# Editing a minibinder against a DUF3168 protein

The target was a DUF3168 domain-containing protein from Alphaproteobacteria. Its site spanned strands, loops and part of a helix, with both hydrophobic and charged side chains.

Target sequence: MNLKADLRARLAADTAIAALVGNAVSWFEKNRADGYPCLILNTIEPGRDYTHEGPDGLDNPRIQFDCYGTTDVQADALALAVRDEMEGSGVWGGSRFGPGFLESENSFTEGEQDGGQRLYRVSLDFTFYHSAI

Starting 76-residue minibinder: EPLPPPRTPDELAEYMRQLRFRIADRQRERFVEEYRRNGGRGDFRAEFERLERRLQRILRNLEDFLRELVAALKRQ

Here is the predicted structure of the unmutated complex.
Amino acid sequence: MNLKADLRARLAADTAIAALVGNAVSWFEKNRADGYPCLILNTIEPGRDYTHEGPDGLDNPRIQFDCYGTTDVQADALALAVRDEMEGSGVWGGSRFGPGFLESENSFTEGEQDGGQRLYRVSLDFTFYHSAI
Amino acid sequence: EPLPPPRTPDELAEYMRQLRFRIADRQRERFVEEYRRNGGRGDFRAEFERLERRLQRILRNLEDFLRELVAALKRQ
């Protein structure tokens, strides 16, 4: 199953997202070499389908998209780009993606400890259908 | 509680009927909460109409996706 790789590739290929983060899209934690803004993905619910229809079955995962910026405007811009992209559907790699539904949106600040870079995060949870081709 | 995915056109129609109300209500609720959190700033009517257009587009796309899935299952 390549959902994670295919979703990362989908997001990194989107023009609006790439204009903001370049290739700084990663699962679970930011890559050390990536700067800000960046996009971090986490599985909240895998949503695996146990049906016996078709070769791979249908998933309905809940994924969290953490949109980081060094300003609130930057984080909001990334979040908007992610919302616009995830509303669509299509095929990327070996994955068919249905349109995403925004389940929650929350905003946070981070990184103020002892002179650290202040960060703004908008966390978006989407659910969508996914099947392997 | 998740709805089981539809496997026939009749199941798809019922699934979409239930889902439209469930998701639309959730998204409207989130919009109202966010609007209140922002102190009621902005043009509420224009922003609400934009939300409605987005929801209708998303629901149409989901129905199309599931219709293709049901058609693929039928060919098996």
């Amino acid at each position: 199953m390549n959902l994670k790789a295919d979703l990362r590739a989908r997001l990194a290929a989107d023009t609006a997202i790439a204009a903001l983060v370049g290739n700084a899209v990663s699962w679970f934690e930011k890559n050390r070499a990536d700067g800000y803004p960046c996009l971090i993905l986490n599985t909240i619910e895998p949503g695996r389908d146990y049906t016996h229809e078709g070769p791979d079955g249908l998933d309905n995962p809940r994924i969290q998209f953490d949109c980081y910026g060094t300003t609130d405007v930057q984080a909001d811009a990334l979040a908007l780009a992610v919302r616009d992209e995830m509303e669509g559907s299509g095929v990327w790699g070996g994955s068919r993606f249905g349109p995403g539904f925004l389940e929650s949106e929350n905003s946070f600040t981070e990184g103020e400890q002892d002179g650290g870079q202040r960060l703004y995060r908008v966390s978006l949870d989407f659910t969508f259908y996914h099947s392997a081709i | 509680e998740p709805l089981p995915p539809p496997r026939t056109p009749d199941e798809l129609a019922e699934y979409m009927r239930q889902l439209r109300f469930r998701i639309a209500d959730r998204q409207r609720e989130r919009f109202v909460e966010e609007y209140r959190r922002n102190g009621g700033r902005g043009d509420f009517r224009a922003e609400f109409e934009r939300l409605e257009r987005r929801l209708q587009r998303i629901l149409r796309n989901l129905e199309d996706f599931l219709r293709e899935l049901v058609a693929a299952l039928k060919r098996q």

All structures and outcomes here were computed, and none was measured in the laboratory. Each candidate was made from, and compared with, the best design so far, called the reference.

## 1. Leu69His

Leu69His altered the binder's second helix, where the leucine's contacts were unknown because the starting design could not be placed reliably. Predicted binding was much stronger, and this candidate became the reference. His69 lay against target Asp56 and Leu58. A polar ring may suit that mixed patch, although the contacts do not explain so large a gain.

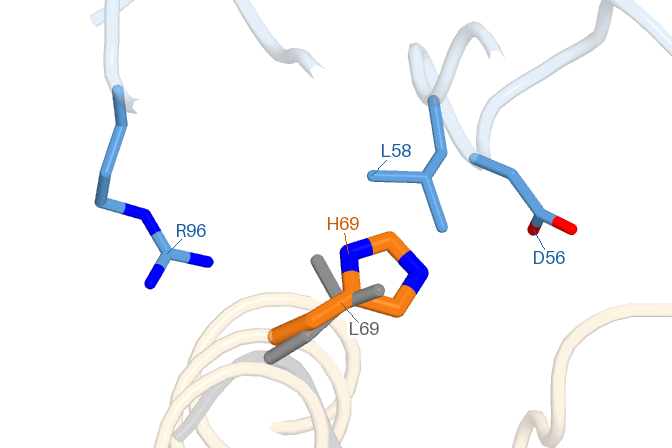
Leu69His near target Asp56, Leu58 and Arg96, with the old side chain gray, the new one orange and target residues blue. Here and below, any dashes link polar atoms that lie close in one sampled model; the discussion ignores those that don't recur across predictions.

## 2. Arg7His

Arg7His replaced a binder loop residue that formed a salt bridge with target Asp56. The edit was predicted to weaken binding. Histidine only grazed Asp56, probably being too short and too weakly charged to keep the pairing.

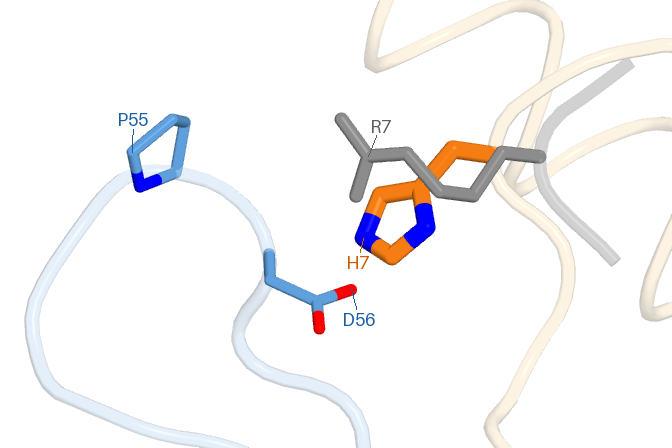
Arg7His beside target Pro55 and Asp56.

## 3. Leu73Asp

Leu73Asp changed a second-helix leucine resting on target Asp56. A large reduction in affinity was expected. The aspartate found no steady partner, and binder Arg7 lost its salt bridge to Asp56, suggesting repulsion between the two acids.

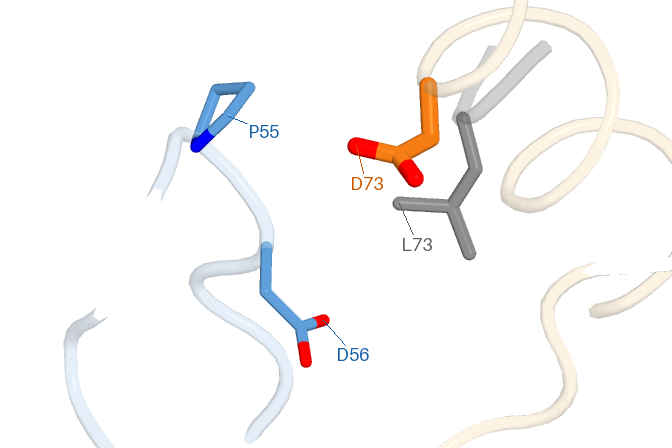
Leu73Asp with target Pro55 and Asp56.

## 4. Ile58Leu + Phe65Gln

Ile58Leu + Phe65Gln edited the second helix. Ile58 had touched target Glu87, Pro99 and Phe101, while Phe65 sat among target Leu58, Arg96, Phe97, Gly98 and Tyr129. Predicted binding was far weaker, and no reliable pose emerged. Losing the well-surrounded ring was a plausible cause, but the altered branching at position 58 could have contributed.

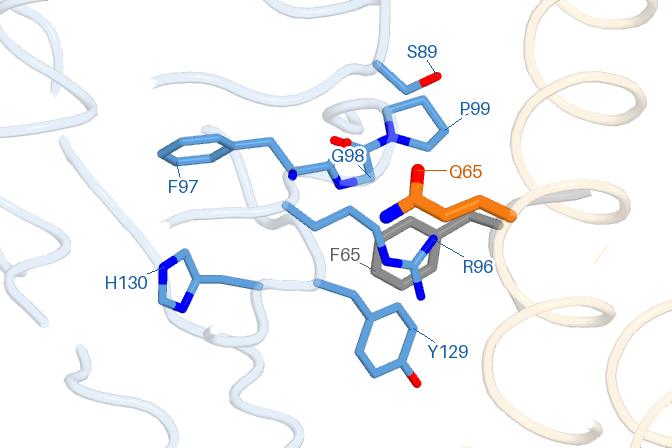
Phe65Gln laid onto the reference pose, near target Arg96, Phe97, Gly98 and Tyr129.

## 5. Arg26Asp + Leu66Trp

Arg26Asp + Leu66Trp reversed a first-helix charge paired with target Glu103 and enlarged a second-helix residue touching target Tyr129. Expected affinity was essentially unchanged. Asp26 made no lasting contact, whereas Trp66 reached target Leu58 as well as Tyr129. Added packing may have offset the lost salt bridge, or neither mattered much.

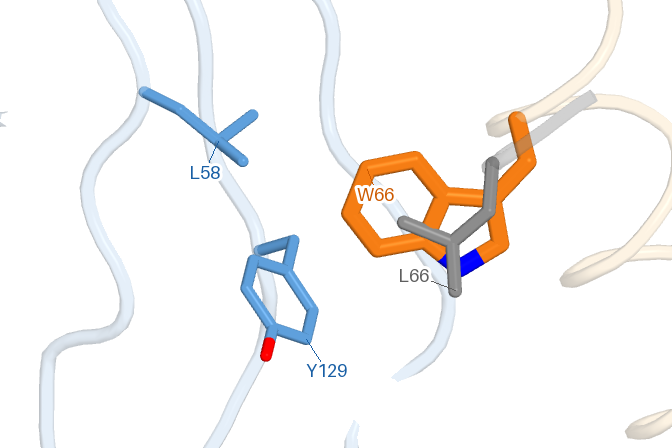
Leu66Trp beside target Leu58 and Tyr129.

## 6. Phe65Leu + Leu73Arg

Phe65Leu + Leu73Arg replaced the ring near target Phe97 and Tyr129 and the leucine on target Asp56. The pair was predicted to destabilize the complex greatly. Leu65 only skimmed the ring's former partners, and Arg73 brushed target Thr51. Leucine may have been too small for the space, though neither edit was tried alone.

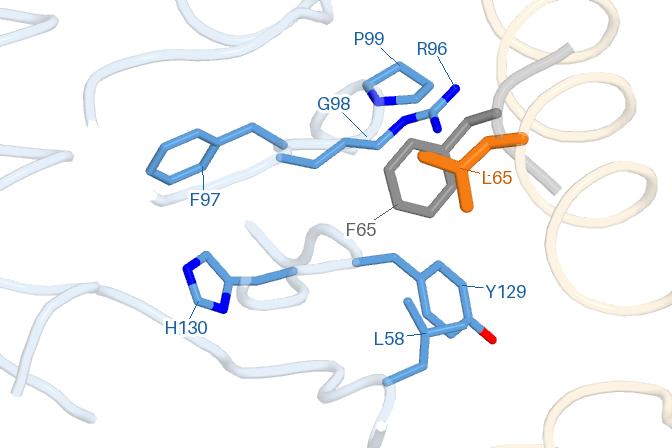
Phe65Leu among target Leu58, Arg96, Phe97 and Tyr129.

## 7. Glu68Tyr + Leu73His

Glu68Tyr + Leu73His changed second-helix residues lying against target Arg96 and Asp56, respectively. Predicted binding was weaker. Tyr68 still met Arg96, but His73 had no steady contact and binder Arg7 lost its salt bridge. Loosening around Asp56, or removing an acid near Arg96, could account for the decline.

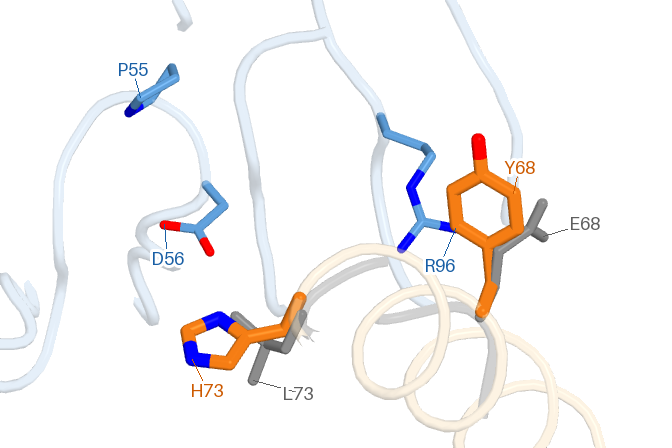
Glu68Tyr + Leu73His with target Pro55, Asp56 and Arg96.

## 8. Phe65Gln

Phe65Gln, now alone, replaced the ring that touched target Leu58, Arg96 to Gly98, and Tyr129. It was expected to reduce affinity sharply. Gln65 hydrogen-bonded to the Tyr129 backbone, but the pose shifted and contacts elsewhere were lost. A polar bond was apparently a poor substitute for broad aromatic packing.

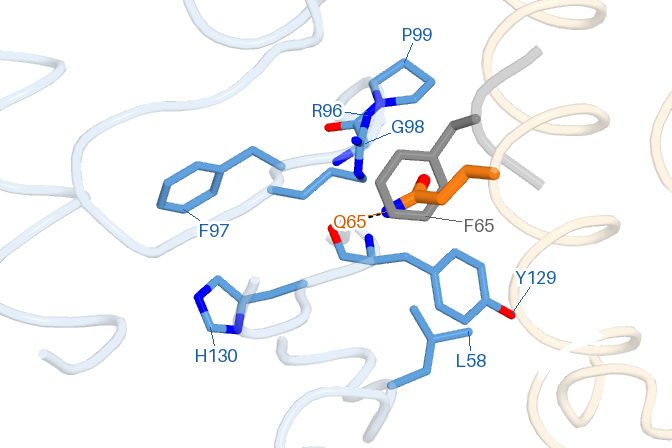
Phe65Gln among target Leu58, Arg96, Phe97 and Tyr129.

## 9. Leu19Ala + Ile23Trp

Leu19Ala + Ile23Trp altered the first helix, where Leu19 had no steady target contact and Ile23 touched target Phe101. The edits were predicted to strengthen binding greatly, and both were carried forward.

Trp23 kept the Phe101 contact and hydrogen-bonded to the backbone of target Leu102. The pose shifted: binder Met16 met target Leu58 and Tyr129, binder Arg20 hydrogen-bonded to target Asn60, and binder Arg7 lost its salt bridge. Tryptophan offers both a broad face and a hydrogen-bond donor, which likely suited this strand, though the smaller Ala19 may also have helped the helix settle.

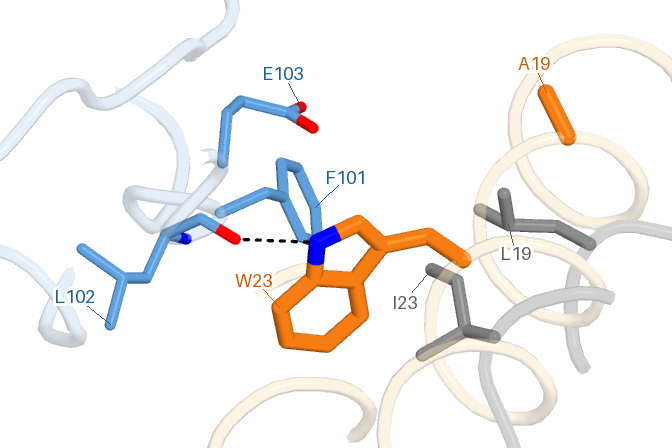
Leu19Ala + Ile23Trp with target Phe101, Leu102 and Glu103.

## 10. Glu68Asn

Glu68Asn put a shorter, neutral side chain where glutamate had met target Arg96. The edit was predicted to destabilize the complex. Asn68 still touched Arg96, so the cost may have been lost charge attraction.

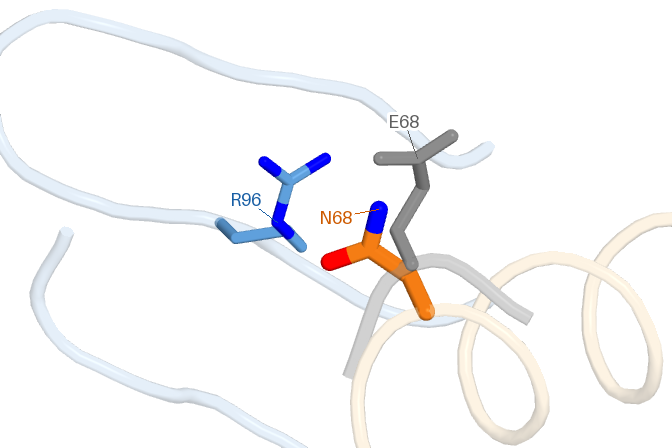
Glu68Asn beside target Arg96.

## 11. Arg20Phe + His69Leu

Arg20Phe + His69Leu edited both helices. Arg20 had hydrogen-bonded to target Asn60, Thr127 and Tyr129, paired with Glu103 and leaned on Phe101 and Tyr129; binder His69 touched target Leu58. Predicted binding was stronger, making this candidate the reference.

Phe20 lay against Phe101, and the restored Leu69 against Leu58. Hydrophobic burial may have outweighed polar bonds that must compete with water, but the edits were not separated. The earlier advantage of His69 may have depended on the earlier sequence and pose.

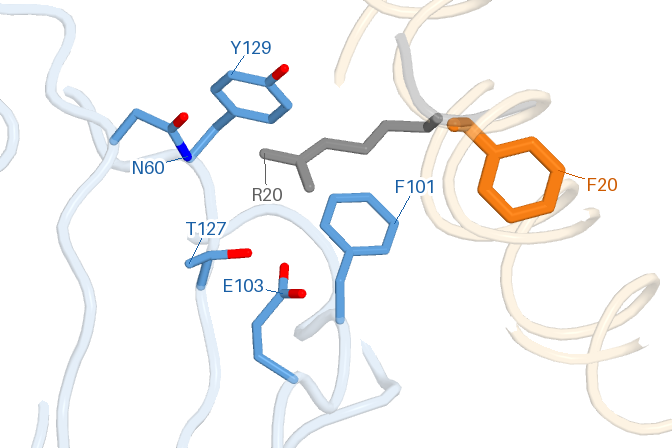
Arg20Phe with target Asn60, Phe101, Glu103, Thr127 and Tyr129.

## 12. Trp23Glu

Trp23Glu removed the indole lying on target Phe101 and Leu102. Affinity was expected to fall. Glu23 still touched Phe101 but lost both packing and the hydrogen bond with Leu102, probably because glutamate is smaller and its charged side chain lacks a donor.

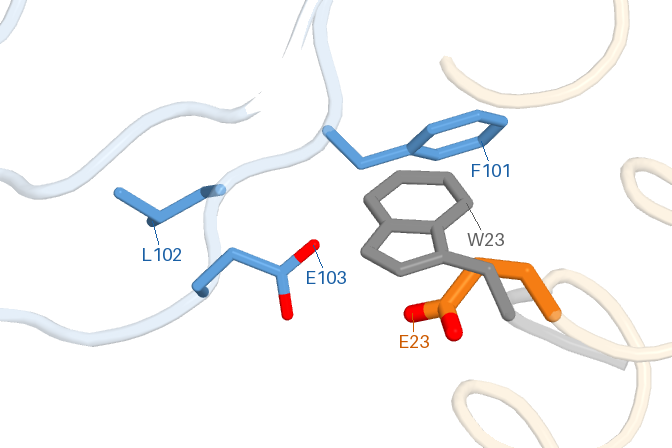
Trp23Glu beside target Phe101, Leu102 and Glu103.

## 13. Arg26Ser + Phe65Asp

Arg26Ser + Phe65Asp replaced the arginine paired with target Glu103 and the ring near target Phe97 and Tyr129. Predicted binding was much weaker. The binder could no longer be placed with confidence, plausibly because burying a charge at position 65 was costly, although the lost salt bridge may have added to this.

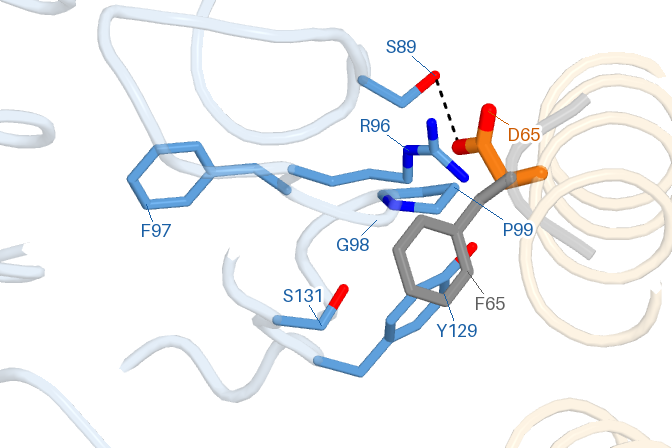
Phe65Asp with target Arg96, Phe97, Gly98 and Tyr129.

## 14. Arg30Leu + Phe65Gly

Arg30Leu + Phe65Gly replaced a first-helix arginine bonded to the backbone of target Glu103 and removed the ring beside target Phe97. Severe destabilization of the complex was predicted. Leu30 had no steady partner, and Gly65 scarcely reached target Ser89. Lost packing and glycine's poor helix-forming tendency were likely factors, with the share of Arg30Leu unresolved.

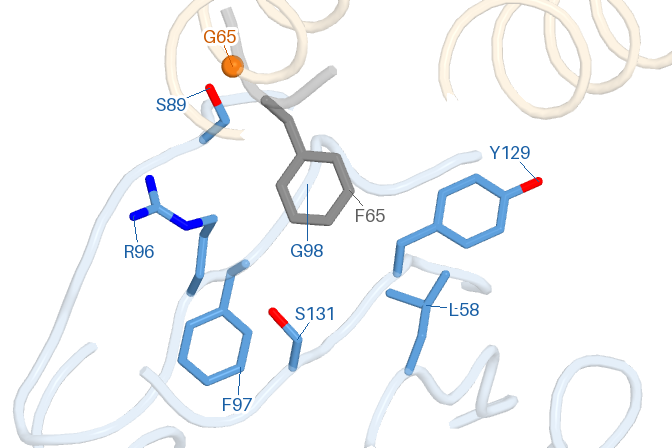
Phe65Gly near target Leu58, Ser89, Phe97 and Tyr129.

## 15. Arg7Lys

Arg7Lys changed the loop arginine, which by now had no steady target contact. Predicted binding stayed about the same. Lys7 just brushed target Glu53, consistent with a charge-preserving edit at the margin of the interface.

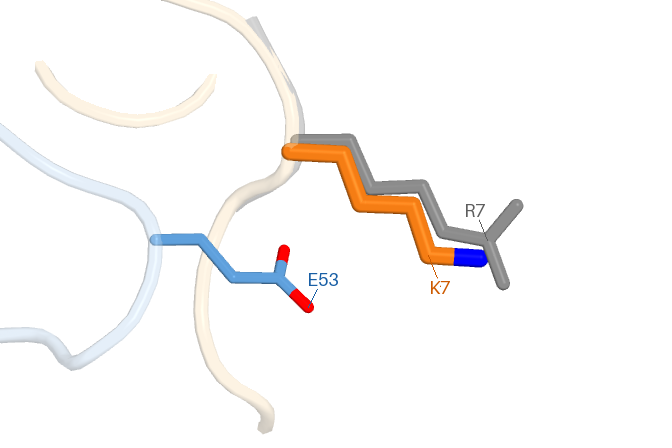
Arg7Lys near target Glu53.

## 16. Met16Ile + Glu68Gly

Met16Ile + Glu68Gly replaced a first-helix methionine on target Leu58 and Tyr129 and the glutamate salt-bridged to target Arg96. Little change in affinity was expected. Ile16 retained only Tyr129 and Gly68 hardly met Arg96, while binder Leu12 reached target Leu58. That may have compensated, but the contacts do not clearly explain the contrast with Glu68Asn.

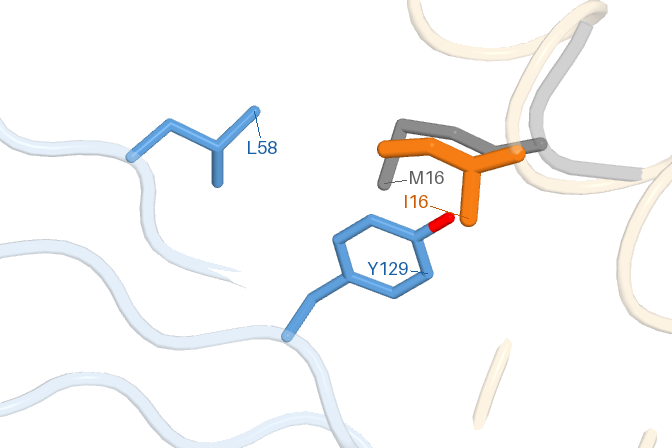
Met16Ile beside target Leu58 and Tyr129.

## 17. Arg54Tyr

Arg54Tyr replaced a second-helix arginine that paired with target Glu87 but lay close to the like charge of target Arg83. The predicted stability of the complex was similar, and the reference was retained. Tyr54 rested on Glu87; removing an attraction and a repulsion together may have balanced out.

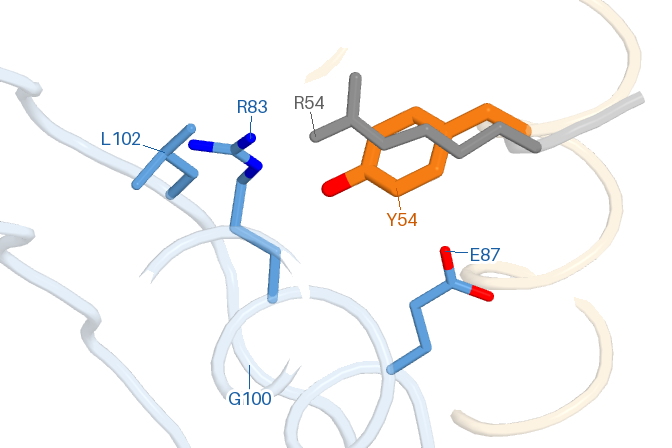
Arg54Tyr with target Arg83, Glu87, Gly100 and Leu102.

## The final design and the target's preferences

Candidate 11 was the best overall, with far stronger predicted binding than the start and a confidently modelled interface. It carried Leu19Ala + Arg20Phe + Ile23Trp, position 69 having returned to leucine.

Final sequence: EPLPPPRTPDELAEYMRQAFFRWADRQRERFVEEYRRNGGRGDFRAEFERLERRLQRILRNLEDFLRELVAALKRQ

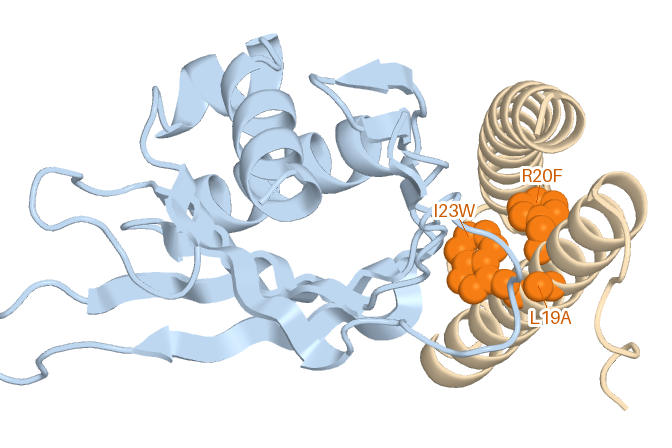
The final complex, with the target pale blue, the binder pale orange and side chains that differ from the start as orange spheres.

The predictions favored aromatic anchors on both binder helices. Phe65 sat against target Leu58, Arg96 to Gly98, and Tyr129. Binder Phe20 and Trp23 covered target Phe101, with the tryptophan also bonding to the Leu102 backbone. Hydrophobic binder residues Met16, Ile58, Leu62 and Leu69 extended this core.

At the rim, binder Arg26, Arg54 and Glu68 paired with target Glu103, Glu87 and Arg96, respectively. These pairs appeared more negotiable, since each was lost in some candidate with little net predicted change, although Glu68Asn alone was unfavorable.

The predictions disfavored glutamate at binder position 23 and, in the earlier pose, histidine at 7 or aspartate at 73 near target Asp56. Most consistently, they disfavored candidates that traded Phe65 for a smaller or polar residue.